Mutating a minibinder against a DUF5615 domain-containing protein

The target is a DUF5615 domain-containing protein from a Pseudomonadota bacterium.

Target sequence: MRFIIDENLPPRLATWLTGRGHDAVHVRQNDSLRSDDDVARFAVREGYTIVTKDSDFDPPRFGERVLQLGIGNCSNKALFAWLESNLDQAVARLVSGETYVVLD

Starting binder sequence: MRRLTAQEVQIVDNLILYLLRELERRPMSPKRKKRSLKVVDELLKFLAKFDGRDPFVQNARRELEEIRREVRQ

Structure prediction before any mutation:
Amino acid sequence: MRFIIDENLPPRLATWLTGRGHDAVHVRQNDSLRSDDDVARFAVREGYTIVTKDSDFDPPRFGERVLQLGIGNCSNKALFAWLESNLDQAVARLVSGETYVVLD
Amino acid sequence: MRRLTAQEVQIVDNLILYLLRELERRPMSPKRKKRSLKVVDELLKFLAKFDGRDPFVQNARRELEEIRREVRQ
Repeated sequence: MRFIIDENLPPRLATWLTGRGHDAVHVRQNDSLRSDDDVARFAVREGYTIVTKDSDFDPPRFGERVLQLGIGNCSNKALFAWLESNLDQAVARLVSGETYVVLD
Repeated sequence: MRRLTAQEVQIVDNLILYLLRELERRPMSPKRKKRSLKVVDELLKFLAKFDGRDPFVQNARRELEEIRREVRQ
């Protein structure tokens, strides 16, 4: 899948997803993406699913697809351990046609 | 205070990845600990030049502080 990682998540999450066969970029890799609306429009245009830690994209305004990580406030180490167990479920839901997935 | 450029974000992220790889190579010799702690301190000093409300800066600082704790264990 294609993912764009919101700025409240570490850039290495894009690397982690790429290592698992996805196409992933981080918002901060593009200096022109300054607002949530910029990110959402870019994601729709380029075919990315937005990965975010909060509800900044709830509800979607431009038809963007969203994966919201509902783990709460945690270390990045805990985040990655949790994703090891939960990402495949989230991908399956997005592939099935869900456009806003909350993974908790 | 200015925003980090995409290139600066990439450099910071690459150095954090380097530090995480060093933590995977346990046990850490005293020499490797000293070098890793110096990199952590230099990154934290660099990040202090930027707005502390920037979500990238906040996340990077938190992770560097966690790395520092793990190296010192």

All structures and outcomes here are predictions from a structural model, plausible but untested by experiment.

Problem 1. A variant of the binder carries Ala6→Ser and Glu63→Ile. Ala6 touches target Gln29 and makes a backbone hydrogen bond to target Asp31. Glu63 forms a salt bridge with target Arg12 and a hydrogen bond to target Asn76. True or false: the variant is predicted to bind less tightly than the starting design.

Solution. True, by a wide margin, and the model cannot place it reliably. Isoleucine can make neither of glutamate's side-chain bonds, a plausible cause, though the two mutations cannot be separated.

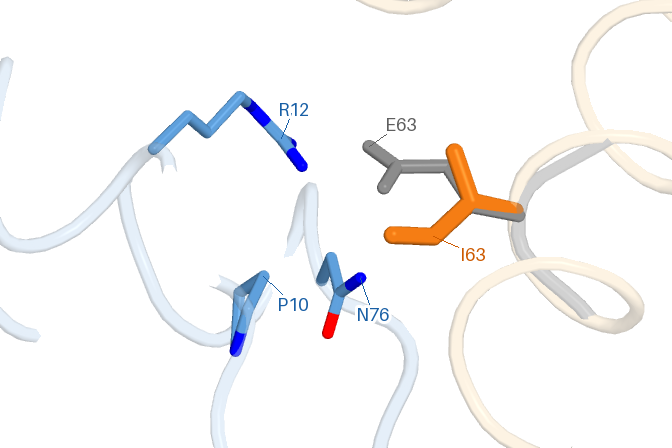
Glu63→Ile overlaid on the earlier pose near target Pro10, Arg12 and Asn76, with the old side chain gray, the new one orange and target residues blue. Throughout, dashed lines are the polar contacts of just the one model drawn; the text counts only contacts that most of the models share.

Problem 2. In the binder's first helix, Gln10 grazes target Gln29 and Leu17 has no lasting contact. If I introduce Gln10→Met and Leu17→Met, does predicted binding go down?

Solution. No, it goes up. Met10 packs against target Gln29 and Met17 against target Arg12. Flexible methionines probably suit the carbon stems of these polar residues, though either mutation could supply the gain. Both are carried forward.

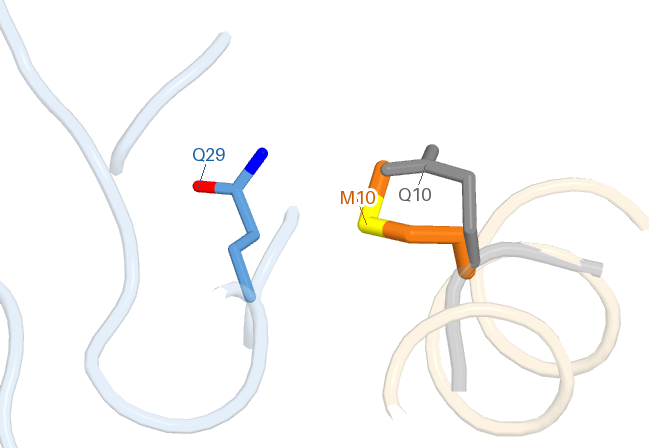
Gln10→Met beside target Gln29.

Problem 3. Glu63, in the binder's third helix, links target Arg12 and Asn76. Is Glu63→Tyr alone predicted to be harmful or helpful to the complex?

Solution. Very harmful. Tyrosine rests against target Pro10 and Asn76 but makes neither of the old bonds. Binder Glu66 gains contacts, while binder Met10 and Asp13 lose some packing. A neutral ring seems a poor substitute for the charge.

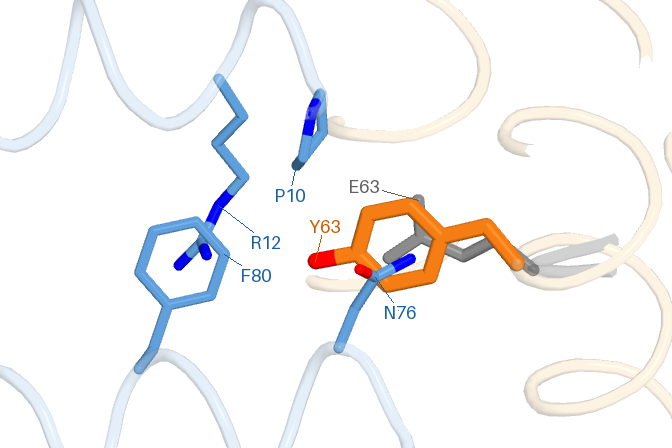
Glu63→Tyr among target Pro10, Arg12, Asn76 and Phe80.

Problem 4. Binder Ala6 sits against target Gln29, its backbone bonded to target Asp31. I'm tempted to drop Ala6→Lys from the panel. Would that mean missing a better predicted binder?

Solution. No, drop it; predicted binding declines. Lysine keeps both contacts and adds packing on target Asp31, but forms no salt bridge, and binder Met10 leaves target Gln29. The longer side chain may disturb the local fit.

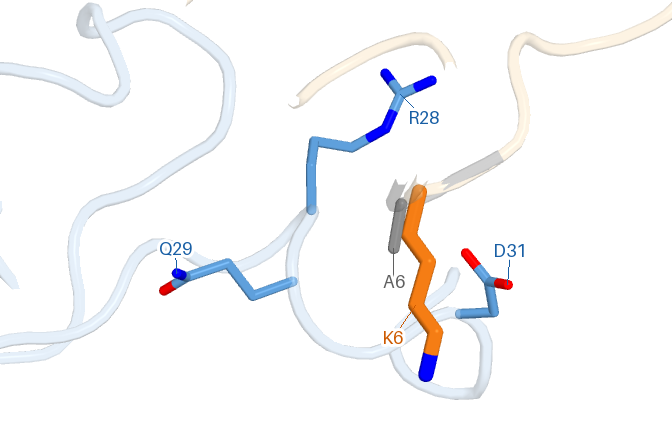
Ala6→Lys near target Arg28, Gln29 and Asp31.

Problem 5. Leu4, in the binder's opening loop, makes a backbone hydrogen bond to target Arg28, and Glu63 holds target Arg12 and Asn76. True or false: Leu4→Val with Glu63→Ala is predicted to bind less tightly than the best design so far.

Solution. True, much less tightly, with no dependable binding pose. Losing the carboxylate is a likely cause, although valine may also alter the loop.

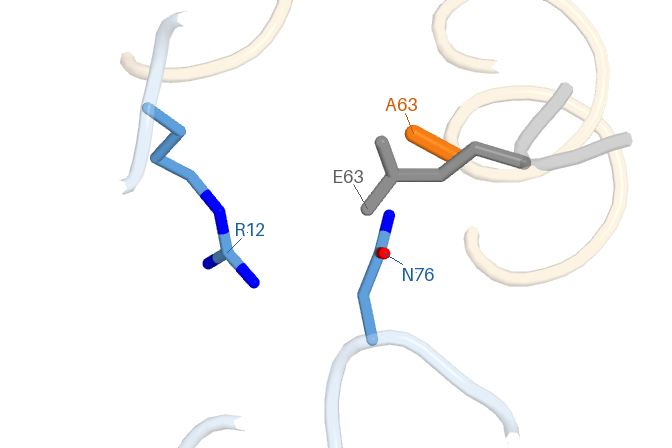
Glu63→Ala near target Arg12 and Asn76.

Problem 6. In the binder's third helix, Pro55 lies against target Glu7 and Asn8, and Glu66 brushes target Ser75. If I introduce Pro55→Lys and Glu66→Asp, does predicted binding go down?

Solution. Yes, it drops. Lys55 keeps the packing and adds a salt bridge to target Asp56, but Asp66 makes no stable contact and binder Asn59 loses its hydrogen bond to target Asn76. Removing the rigid proline may shift the helix, though either mutation could be responsible.

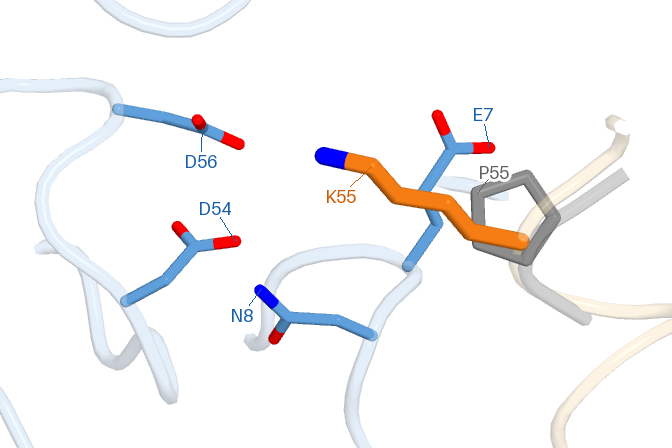
Pro55→Lys near target Glu7, Asn8, Asp54 and Asp56.

Problem 7. Binder Asp13 nestles against target Pro11 and Arg12 and hydrogen-bonds to that arginine's backbone, while binder Ile16 only skims the arginine. Is Asp13→Arg with Ile16→Val predicted to be harmful or helpful?

Solution. Very harmful, and the model finds no convincing placement. Arg13 replaces a small hydrogen-bond acceptor with a long positive side chain beside target Arg12. That is the likelier cause, but Val16 is not tested separately.

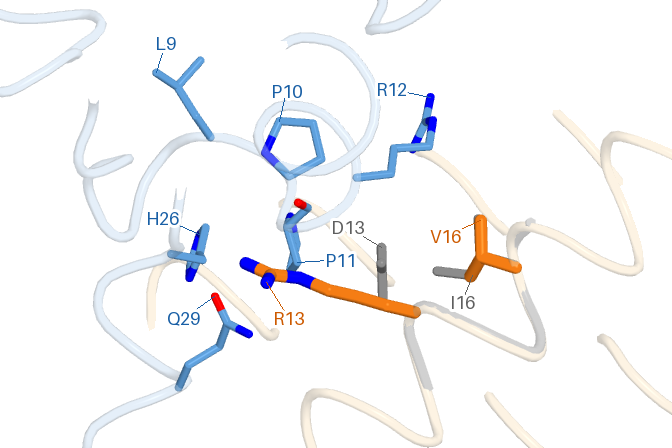
Asp13→Arg and Ile16→Val overlaid on the earlier pose near target Leu9, Pro10, Pro11, Arg12, His26 and Gln29.

Problem 8. Binder Leu4 meets target Arg28 through a backbone hydrogen bond. I'm tempted to skip Leu4→Phe. Would I miss a better predicted binder?

Solution. No; predicted binding falls steeply. The bond disappears, and phenylalanine makes only glancing contact with target Arg28 and Asp31. The ring probably repositions the loop, showing how a side chain can matter to a backbone bond.

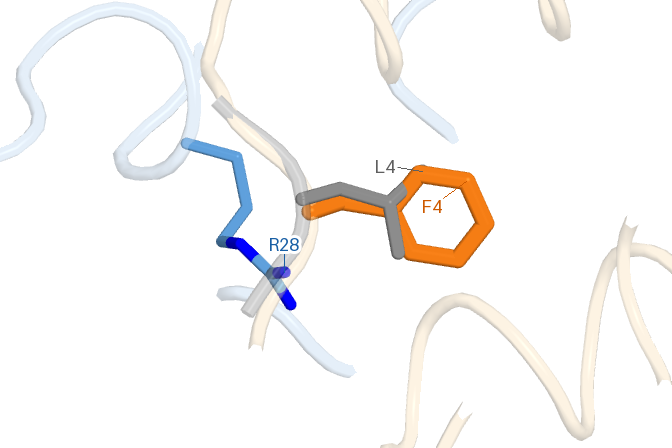
Leu4→Phe beside target Arg28.

Problem 9. Binder Glu66 only just reaches target Ser75. True or false: the Glu66→His variant is predicted to bind less tightly than the best design so far.

Solution. True. Histidine finds no consistent partner on the target. So little contact is lost that it hardly explains the decline.

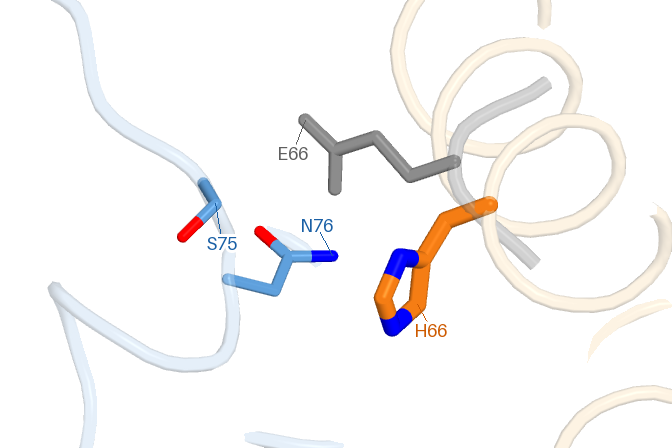
Glu66→His near target Ser75 and Asn76.

Problem 10. Binder Ala6 contacts target Gln29 and Asp31, and binder Glu63 bonds to target Arg12 and Asn76. If I introduce Ala6→Ser and Glu63→Arg, does predicted binding go down?

Solution. Yes, sharply, and the pose becomes uncertain. Arg63 would swap attraction to target Arg12 for repulsion. Serine again accompanies a mutation at position 63, so its own effect remains unknown.

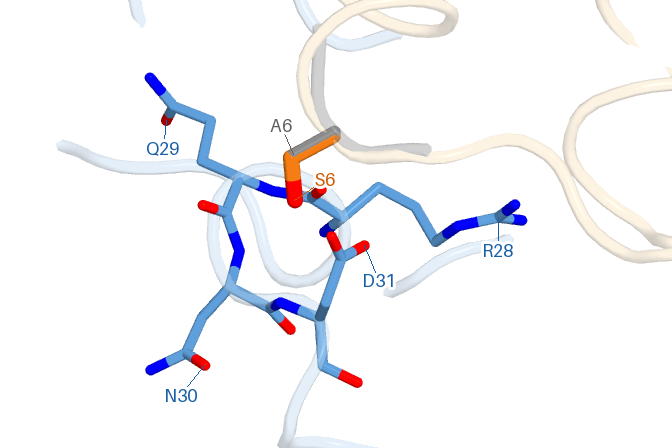
Ala6→Ser overlaid on the earlier pose near target Arg28, Gln29, Asn30 and Asp31.

Problem 11. Binder Ala6 offers its methyl group to target Gln29 and its backbone to target Asp31. Is Ala6→Asn predicted to be harmful or helpful?

Solution. Harmful. Asparagine still touches target Gln29 and hydrogen-bonds to its backbone, and binder Glu66 settles against target Ser75, but the bond to target Asp31 is gone. As with lysine, a larger residue seems to fit less well here.

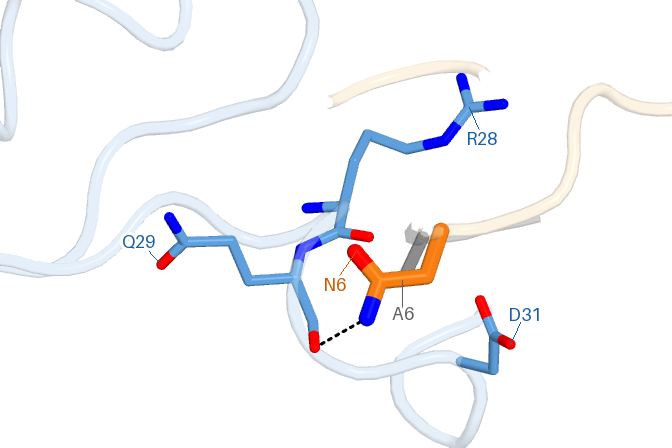
Ala6→Asn near target Arg28, Gln29 and Asp31.

Problem 12. Arg3, in the binder's opening loop, lies against target Arg28 and Arg34, bringing like charges together. I'm tempted to leave out Arg3→Leu. Would I miss a better predicted binder?

Solution. No; predicted binding is far weaker. Leucine scarcely reaches target Arg28 and loses target Arg34. Arginines can stack despite their charge, and that packing may outweigh the repulsion.

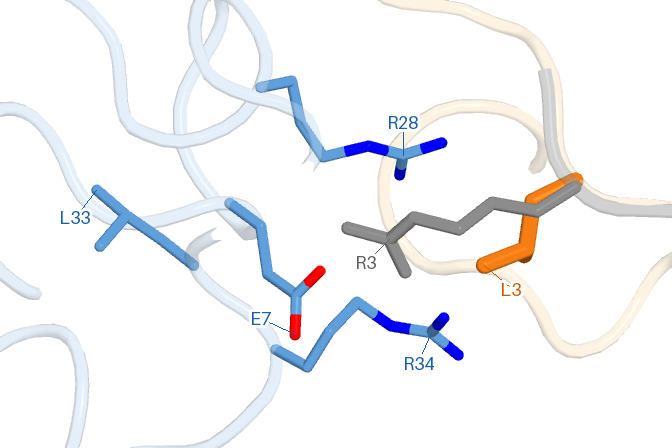
Arg3→Leu near target Glu7, Arg28, Leu33 and Arg34.

Problem 13. Binder Met17 rests on target Arg12. True or false: the Met17→Phe variant is predicted to bind less tightly than the best design so far.

Solution. True. Phenylalanine also rests on target Arg12, but binder Leu20 loses that arginine and binder Met10 loses target Gln29. The stiff ring may nudge the first helix away.

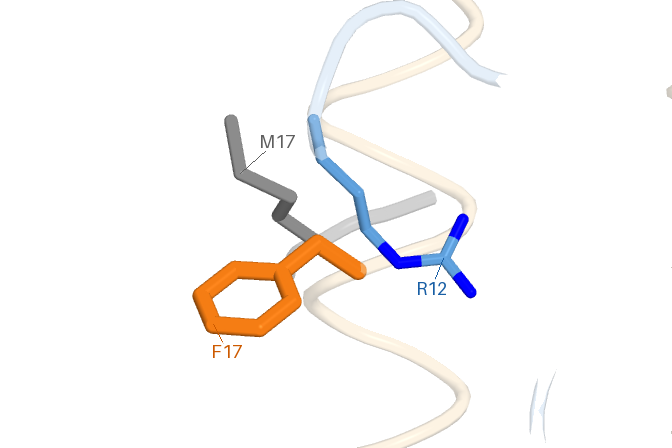
Met17→Phe beside target Arg12.

Problem 14. Binder Leu20 packs against target Arg12, which also pairs with binder Glu63. If I introduce Leu20→Ile and Glu63→Leu, does predicted binding go down?

Solution. Yes, greatly, and no trustworthy pose emerges. Leu63 can form neither the salt bridge nor the side-chain hydrogen bond to target Asn76. That could suffice, leaving the effect of Ile20 unresolved.

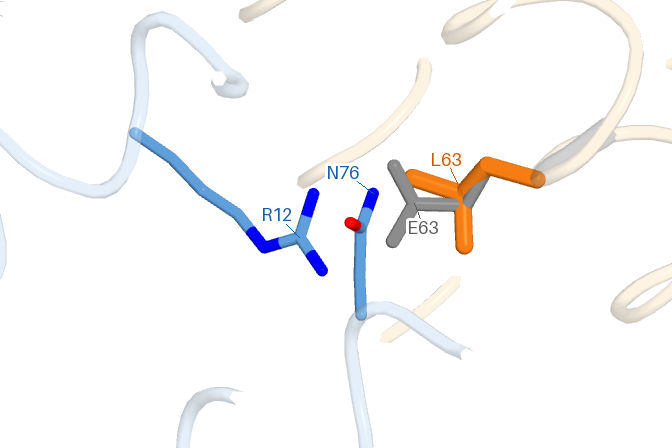
Glu63→Leu overlaid on the earlier pose near target Arg12 and Asn76.

Problem 15. Binder Glu63 uses its carboxylate to engage both target Arg12 and Asn76. Is Glu63→Asp predicted to be harmful or helpful?

Solution. Helpful. Aspartate keeps the salt bridge and the hydrogen bond. No new contact explains the gain, but a shorter side chain may give up less freedom on binding. Asp63 joins the two methionines in the best design so far.

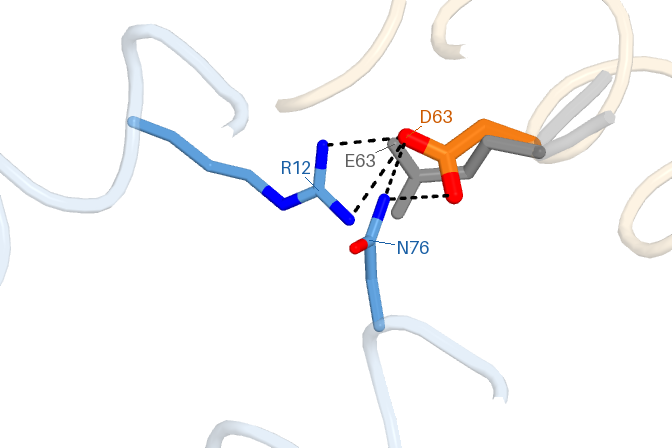
Glu63→Asp with target Arg12 and Asn76.

Problem 16. Arg62, in the binder's third helix, has no persistent contact with the target. I'm tempted to drop Arg62→Gln from the panel. Would that mean missing a better predicted binder?

Solution. Yes, keep it; it is predicted to bind better. Glutamine only brushes target Cys74 and Ser75. The gain may instead come from removing a positive charge that lies near target Lys53 in the starting design. Gln62 is carried forward.

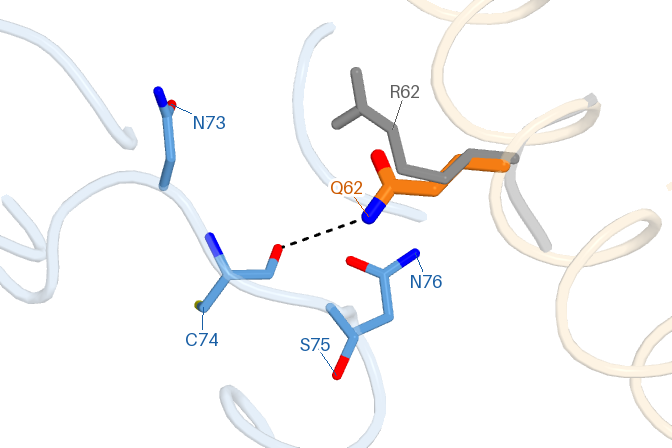
Arg62→Gln near target Asn73, Cys74, Ser75 and Asn76.

Problem 17. Binder Leu20 leans on target Arg12, and binder Asp63 bonds to target Arg12 and Asn76. True or false: Leu20→Gln with Asp63→Tyr is predicted to bind less tightly than the best design so far.

Solution. True, by a large margin. Gln20 hardly reaches target Arg12. Tyr63 hydrogen-bonds to that arginine and touches target Asn76, but the salt bridge is gone. Binder Asn59 and Glu66 gain contacts, while binder Met10 and Asp13 lose packing. This resembles the earlier tyrosine variant, suggesting the lost charge matters, though Gln20 may contribute.

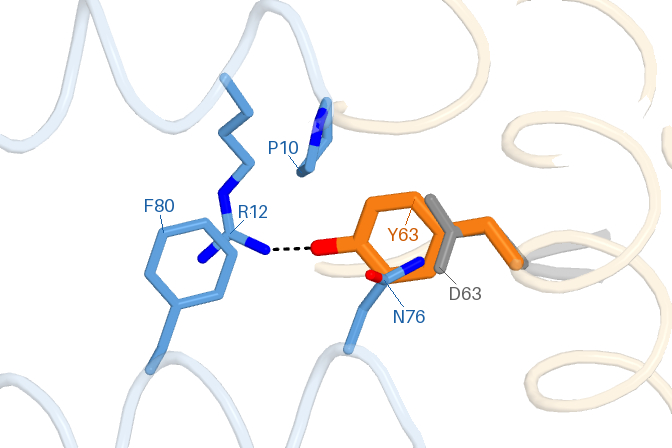
Asp63→Tyr among target Pro10, Arg12, Asn76 and Phe80.

The best design overall carries Gln10→Met, Leu17→Met, Arg62→Gln and Glu63→Asp. It is predicted to bind far better than the start, with a confidently modelled interface.

Final binder sequence: MRRLTAQEVMIVDNLIMYLLRELERRPMSPKRKKRSLKVVDELLKFLAKFDGRDPFVQNARQDLEEIRREVRQ

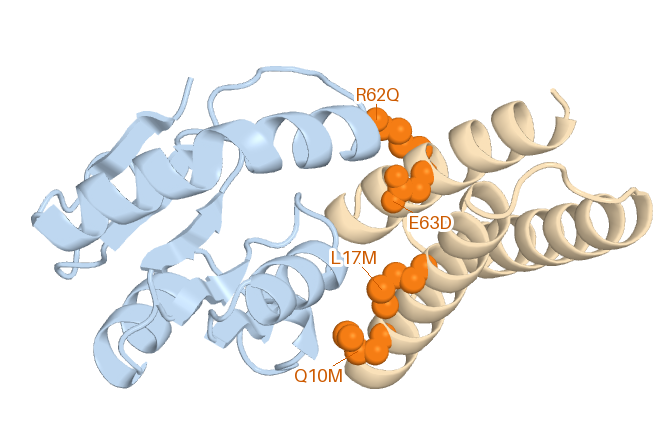
The final complex, with the target pale blue, the binder pale orange and side chains that differ from the start as orange spheres.

The predictions favor a binder that surrounds target Arg12. Binder position 63 needs an acid, preferably aspartate, linking that arginine to target Asn76; every variant without one fares far worse. Binder Asp13 bonds to the arginine's backbone, while the flexible, nonpolar Met17 and Leu20 pack against the residue.

Around target Arg28 and Gln29, the predictions favor binder Arg3 for packing, Leu4 for its backbone bond, a small Ala6 and, as tested together with Met17, Met10. In the final model Arg3 also forms a salt bridge with target Glu7. On the binder's third helix, neutral glutamine is preferred to arginine at 62, and Pro55 and Glu66 are worth keeping. Binder Val9, Asp54, Phe56, Asn59 and Glu70 contact target Arg28, Arg28, Pro11, Asn76 and Lys77 respectively, but their importance is untested.

The predictions argue against rings at binder positions 4, 17 and 63, lysine or asparagine at 6, leucine at 3 and, less certainly, arginine at 13. A new contact is no guarantee of a predicted gain, especially when an existing one is lost.